# Design review: a minibinder for a phosphotransferase IIA domain

The target was the phosphotransferase system mannitol/fructose-specific IIA domain.

Target sequence: MGALSGYLEARDILLGVQATGKRELFEMIGKHMEVAHDVPADSVASSLQRRELAGSTALGRGVAIPHARVKELDRIRLVYARLAPALSFDTPDGMAVSDVVALMVPAPATQDHLDVLAHVASLFSDQDFRKALHACQDPIQVKEVFERWPC

Starting binder sequence: DPTGPLTGEQEAELREIFKAEAVPDEEIEEYLAEIGKLALSLQASIIKALRAGAESGPPAKNKDERRNRVMRNPALFAFFMLLNELVEEARQ

Modelled complex:
Amino acid sequence: MGALSGYLEARDILLGVQATGKRELFEMIGKHMEVAHDVPADSVASSLQRRELAGSTALGRGVAIPHARVKELDRIRLVYARLAPALSFDTPDGMAVSDVVALMVPAPATQDHLDVLAHVASLFSDQDFRKALHACQDPIQVKEVFERWPC
Amino acid sequence: DPTGPLTGEQEAELREIFKAEAVPDEEIEEYLAEIGKLALSLQASIIKALRAGAESGPPAKNKDERRNRVMRNPALFAFFMLLNELVEEARQ
């Protein structure tokens, strides 16, 4: 379990997110990072947008993992956003995305960067994990599902 | 975190793996350049993950087949996501 426990705080779990498109979503994540973690909002948003333009980060099954290196960071940060309504992410299976895990990493790339990406992808490949996550009603429940899921 | 270029043997293996995943030659060169800049331990981890992925099934015939394999394999997903991030950063 443990691989994400130090990276996802309850305040970084955003439920009921209403964005009209990817650009607005990344701006909302950037604003959150600025308020919660003193990271410049436009640095986060522009980094996520540039990475997404280079190729969709959609995993399928309603999930995307937007990610980017953000030079102002001193540690890996995750933001989970549950979208209402779901957004198009140019997904391989045609499904709109309702679950977004934004992964922001400091430079340079490390083994931790790879491990976190693999772990998030592994969690969301499990239908039971997705069902448990969607049953959560508040950020604390979401954090517990992420931290305690047997992988 | 010691650094150093990929060995000739490592480069040859990675080229075969990327060709088997239907990666275009231009993109292969970009991937190799970025992997070669990483710490040696991370290079080894990437090569191990790609080798395991390559051994798990037949070669991809095209980009769509590669995408489907990547979606079903969290290690391949993570690796291609990281590589695409590194290449995007280098293009800036």
């Amino acid at each position: 379990m443990g691989a994400l426990s130090g990276y996802l705080e309850a305040r970084d779990i955003l439920l009921g997110v209403q964005a009209t498109g990817k650009r607005e979503l990344f701006e909302m994540i950037g604003k959150h990072m600025e308020v919660a973690h003193d990271v410049p909002a436009d640095s986060v948003a522009s980094s996520l947008q540039r990475r997404e333009l280079a190729g969709s980060t959609a995993l399928g099954r309603g999930v995307a993992i937007p990610h980017a290196r953000v030079k102002e960071l001193d540690r890996i940060r995750l933001v989970y956003a549950r979208l209402a309504p779901a957004l198009s992410f140019d997904t391989p299976d045609g499904m709109a995305v309702s679950d977004v895990v934004a992964l922001m990493v400091p430079a340079p790339a490390t083994q931790d960067h790879l491990d976190v990406l693999a772990h998030v992808a592994s969690l969301f490949s499990d239908q039971d994990f997705r069902k448990a996550l969607h049953a959560c009603q508040d950020p604390i429940q979401v954090k517990e599902v992420f931290e305690r899921w047997p992988c | 975190d010691p650094t150093g270029p990929l060995t000739g043997e490592q480069e040859a293996e990675l080229r075969e793996i990327f060709k088997a995943e239907a990666v275009p030659d231009e993109e292969i060169e970009e991937y190799l350049a970025e992997i070669g800049k990483l710490a040696l331990s991370l290079q080894a981890s990437i090569i191990k993950a790609l080798r395991a992925g390559a051994e798990s099934g037949p070669p991809a015939k095209n980009k769509d087949e590669r995408r489907n394999r990547v979606m079903r394999n969290p290690a391949l997903f993570a690796f291609f996501m990281l590589l695409n991030e590194l290449v995007e950063e280098a293009r800036q």

All structures and binding effects were computed rather than measured.

## Helices 4 and 5 against target Arg51, His113 and Ala121

In round 1, glutamine in place of binder Arg72 and aspartate in place of Asn84 were together predicted to favor binding. Position 72, in helix 4, had no stable target contact before or after, while position 84, in helix 5, only grazed target Arg51 in either form. The contacts did not explain the gain. Both mutations entered the incumbent, the best design so far.

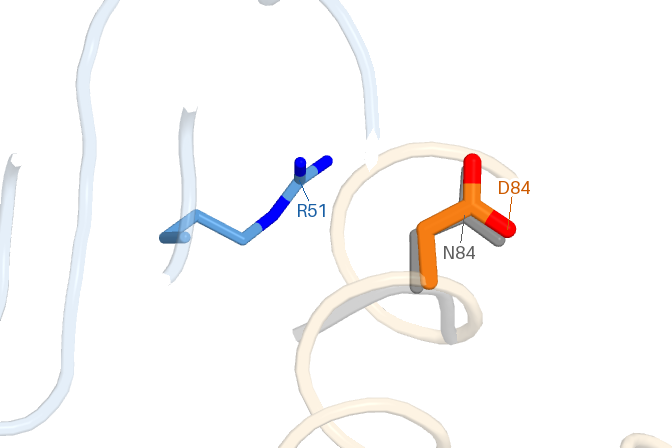
Aspartate in place of binder Asn84 beside target Arg51, with the old side chain gray, the new one orange and target residues blue. These views use one predicted model apiece and draw its polar contacts as dashes; the description keeps to bonds found in a majority of the models.

Round 2 put glutamine in place of binder Leu82, and the computed call was binding far weaker than the incumbent's. This helix 5 leucine had rested against target His113, and the variant could not be placed reliably on the target. A polar amide probably suited the site poorly. Leucine stayed.

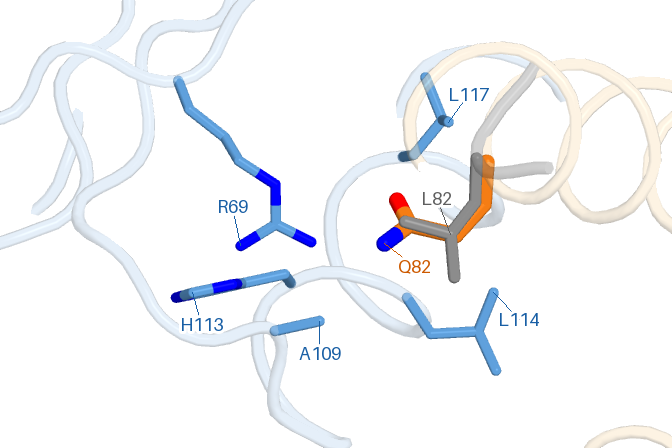
Glutamine in place of binder Leu82, with target Ala109, His113, Leu114 and Leu117.

With tryptophan in place of binder Arg67 and valine in place of Phe77 in round 3, the predicted verdict was essentially no change. Position 67, in helix 4, lost its contact with target Pro92. In helix 5, phenylalanine had reached target Leu59, Ile65 and Ala121, but the shorter valine reached only Ala121. New packing of binder Met81 against target Leu59 and Leu117 may have compensated. Neither mutation was kept.

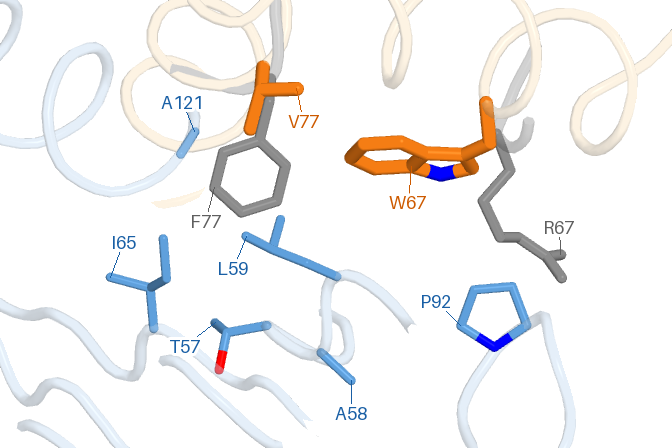
Tryptophan in place of binder Arg67 and valine in place of Phe77, with target Leu59, Ile65, Pro92 and Ala121.

## Target Arg51 and His67, and the Pro92 loop

The round 4 variant, with glutamine in place of binder Met81 and serine in place of Glu85, was expected to bind far more tightly than the incumbent. Both positions lay in helix 5. Methionine had leaned on target Thr57 and His67. Glutamine kept the His67 packing and its own backbone hydrogen bonds to target Arg51 and His67, and added side-chain hydrogen bonds to Arg51 and the backbone of target Ser56.

Serine gave up the glutamate's wider contacts, including a salt bridge to target Arg69, and instead hydrogen-bonded to target Arg51 and His67. The patch seemed to suit neutral polar groups, though neither mutation was tested alone. Both were carried forward.

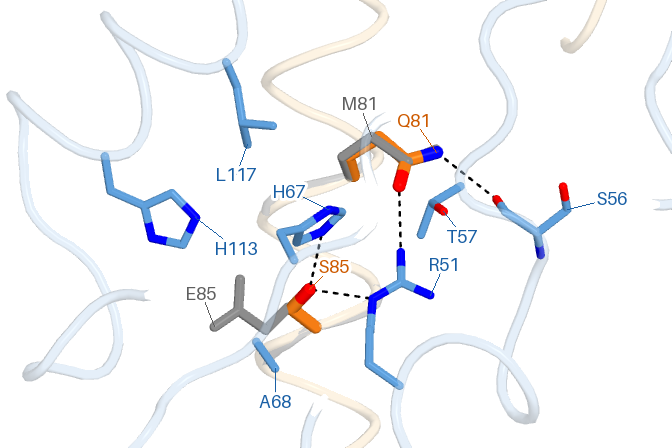
Glutamine in place of binder Met81 and serine in place of Glu85, with target Arg51, Ser56, Thr57 and His67.

In round 5, the variant with asparagine in place of binder Asp64 showed about the same predicted binding. Neither side chain engaged the target consistently from this helix 4 position, which probably made the charge unimportant. The incumbent stood.

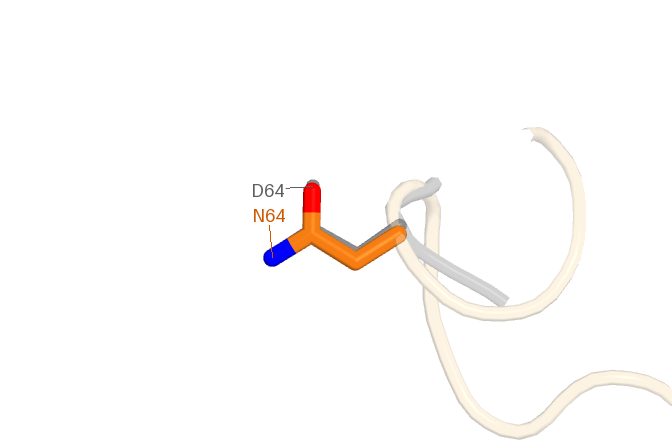
Asparagine in place of binder Asp64, with no target residue near enough to draw.

For binding, the round 6 variant, with lysine in place of binder Arg67 and asparagine in place of Gln81, was modelled as impaired. Lysine lost the contact with target Pro92. Asparagine, one carbon shorter than glutamine, still hydrogen-bonded to target Arg51 but no longer to the target Ser56 backbone. Lost reach was a plausible cause, although the lysine could also have contributed. Both were dropped.

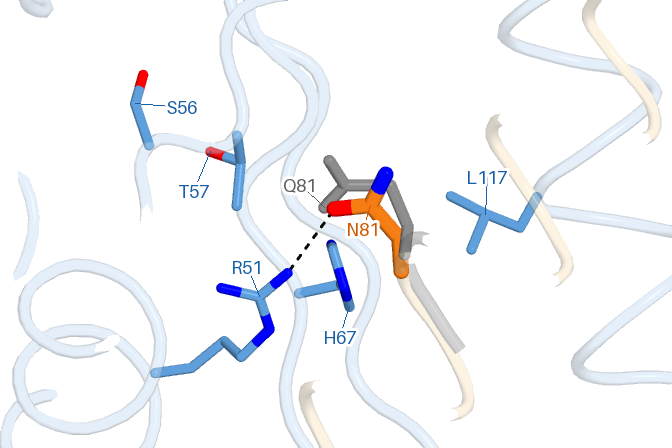
Asparagine in place of binder Gln81, with target Arg51, Ser56 and His67.

## Helix 5 along target Ala109 to Ser125

In round 7, alanine in place of binder Arg67 and valine in place of Leu82 were predicted to be roughly neutral for binding. Alanine only brushed target Pro92, but valine preserved the leucine's contacts with target Ala109, His113 and Leu114. A smaller branched hydrocarbon apparently sufficed there. The incumbent was retained.

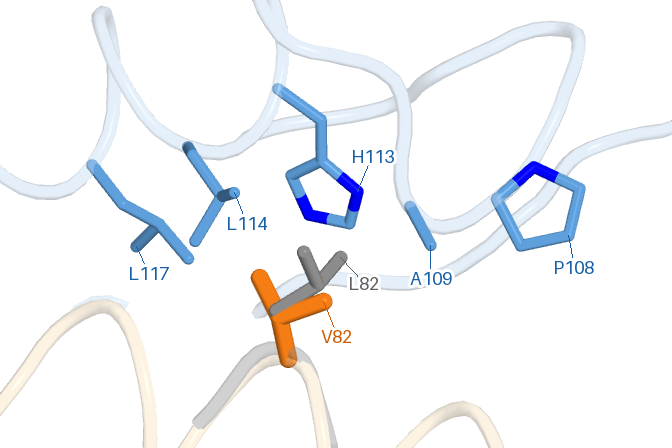
Valine in place of binder Leu82, with target Ala109, His113 and Leu114.

Round 8 put serine in place of binder Pro74 and methionine in place of Ala78, and the computed call was greatly weakened binding. Proline had sat against target Ala121 and Ser122, and alanine against target Leu117 and Ala118. The binder now took a different pose, with serine hydrogen-bonded to target Arg61 and methionine against target Leu59, Arg61, Phe124 and Ser125. The original fit may have needed proline's rigidity, alanine's small size, or both. Neither mutation was kept.

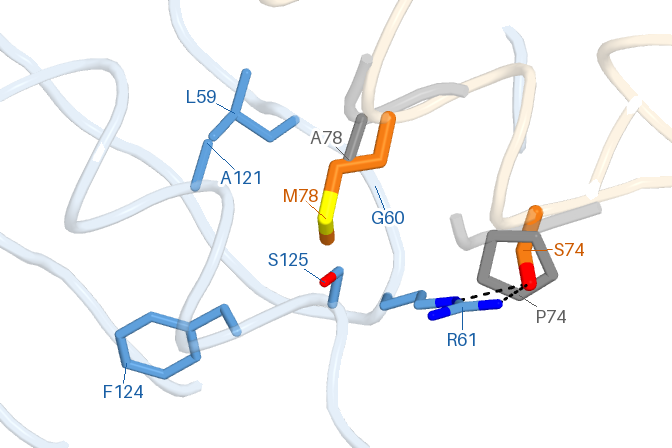
Serine in place of binder Pro74 and methionine in place of Ala78, with the old binder laid onto the new pose beside target Leu59, Arg61, Phe124 and Ser125.

With valine in place of binder Phe79 in round 9, the predicted verdict was a large improvement. Both side chains merely skimmed target Leu114, but binder Leu42, in helix 3, gained packing against it. Removing the ring may have let the helices settle around that target leucine, though the contacts hardly explained so large an effect. Valine joined the incumbent.

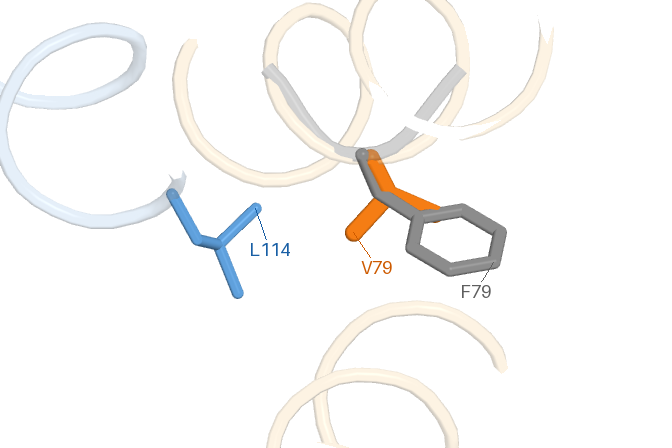
Valine in place of binder Phe79, with target Leu114.

The round 10 variant, with tryptophan in place of binder Leu82, was expected to bind less tightly than the incumbent. Tryptophan kept the leucine's partners and added target Thr110, and binder Val79 gained packing against target Leu114. However, binder Leu42, Phe77 and Leu86 lost contact with target Leu114, Ile65 and Ala109, respectively. The bulky ring probably disturbed the surrounding fit, and leucine stayed.

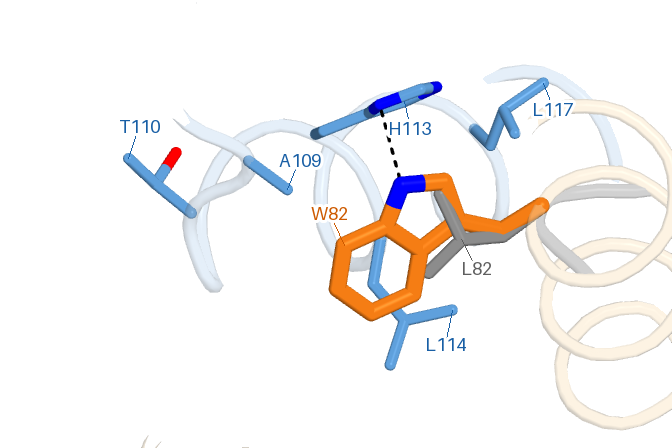
Tryptophan in place of binder Leu82, with target Ala109, Thr110, His113 and Leu114.

## Positions across helices 4 and 5

In round 11, asparagine in place of binder Asp64, now tried alongside Val79, showed essentially unchanged predicted binding. Position 64 again formed no lasting target contact in either form, and the mutation was not adopted.

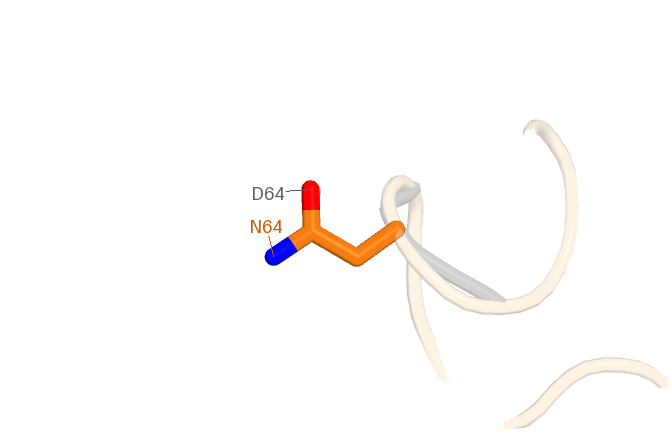
Asparagine in place of binder Asp64, with no target residue within drawing range.

For binding, the round 12 variant, with valine in place of binder Pro74 and phenylalanine in place of Leu82, was modelled as severely impaired. The original residues had met target Ala121 and Ser122, and target Ala109, His113 and Leu114, respectively. No dependable bound arrangement emerged for the variant, so the loss of proline and the added aromatic bulk both remained possible causes. Both mutations were discarded.

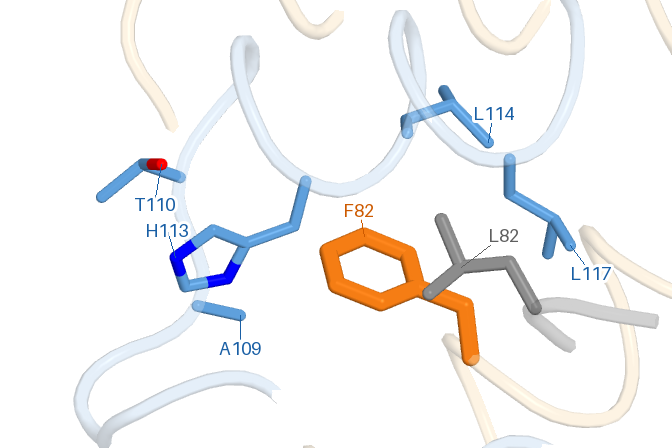
Phenylalanine in place of binder Leu82, with target Ala109, His113 and Leu114.

In round 13, phenylalanine in place of binder Glu88 was predicted to be about neutral for binding. Either side chain, late in helix 5, lay against target Arg50, Arg51 and Ala54, suggesting a tolerant position. Binder Gln81 lost its hydrogen bond to target Ser56, and binder Glu89 its salt bridge to target Arg69, so neither bond appeared indispensable. Glutamate stayed.

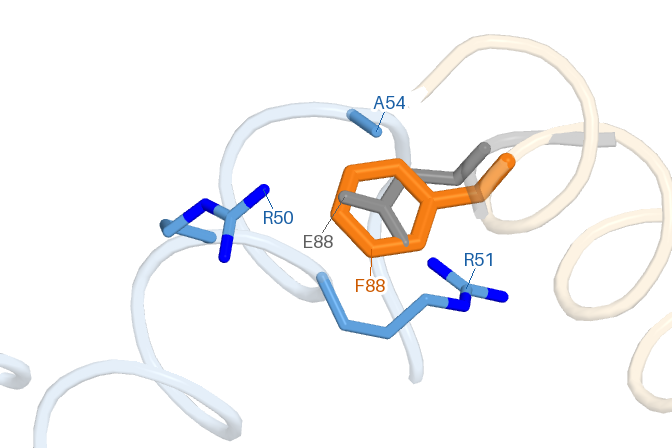
Phenylalanine in place of binder Glu88, with target Arg50, Arg51 and Ala54.

Round 14 put lysine in place of binder Asn68 and alanine in place of Val70, and the computed call was improved binding over the incumbent. These helix 4 positions went from no persistent contact to glancing touches on target Pro92 and Leu59, respectively. Nearby, binder Arg67 gained a hydrogen bond to target Ser56, a salt bridge with target Asp90 and packing against target Thr91, while binder Met71 left target Leu59. The benefit was probably indirect, through better placement of the arginine, and could not be assigned to either mutation. Both were carried forward.

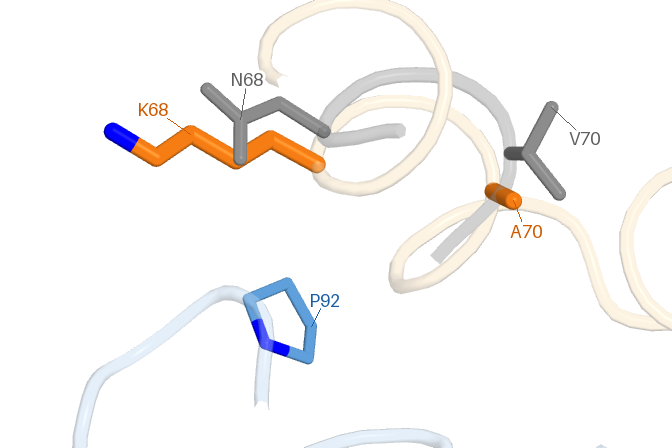
Lysine in place of binder Asn68 and alanine in place of Val70, with target Pro92.

With glycine in place of binder Leu82 in round 15, the predicted verdict was impairment. Packing against target Ala109, His113 and Leu114 dwindled to faint contact with target Leu114 and Leu117. Glycine probably left the site underfilled and may have loosened the helix. It was not kept.

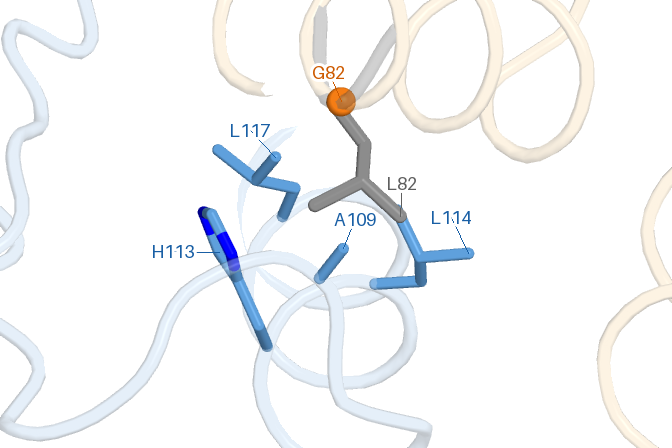
Glycine in place of binder Leu82, with target Ala109, His113, Leu114 and Leu117.

## The whole interface

The best design came from round 14 and was predicted to bind far better than the start, with a confidently modelled interface. It carried Lys68, Ala70, Gln72, Val79, Gln81, Asp84 and Ser85.

Final binder sequence: DPTGPLTGEQEAELREIFKAEAVPDEEIEEYLAEIGKLALSLQASIIKALRAGAESGPPAKNKDERRKRAMQNPALFAVFQLLDSLVEEARQ

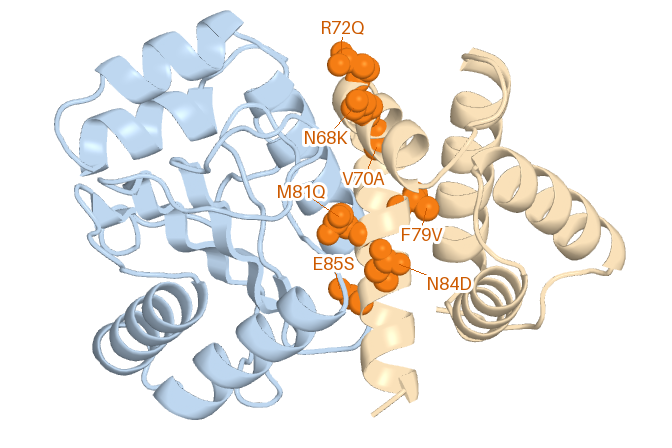
The final complex, with the target pale blue, the binder pale orange and side chains that differ from the start as orange spheres.

The predictions favored an interface carried mainly by helix 5. Facing target Arg51 and His67, they favored the neutral hydrogen-bonding pair of binder Gln81 and Ser85. Facing target Ala109, His113 and Leu114, they favored a medium aliphatic residue at binder position 82, leucine or apparently valine, with valine rather than phenylalanine at 79. The best designs kept compact binder Pro74 and Ala78 against the target helix, and binder Leu42 against target Leu114.

In helix 4, the favored arrangement paired binder Lys68 with Ala70 and had binder Arg67 reaching target Asp90. Binder positions 64, 77 and 88 appeared to tolerate the substitutions tried. The predictions argued against glutamine, glycine or aromatic bulk at binder position 82, and against the combinations that replaced binder Pro74 or shortened Gln81.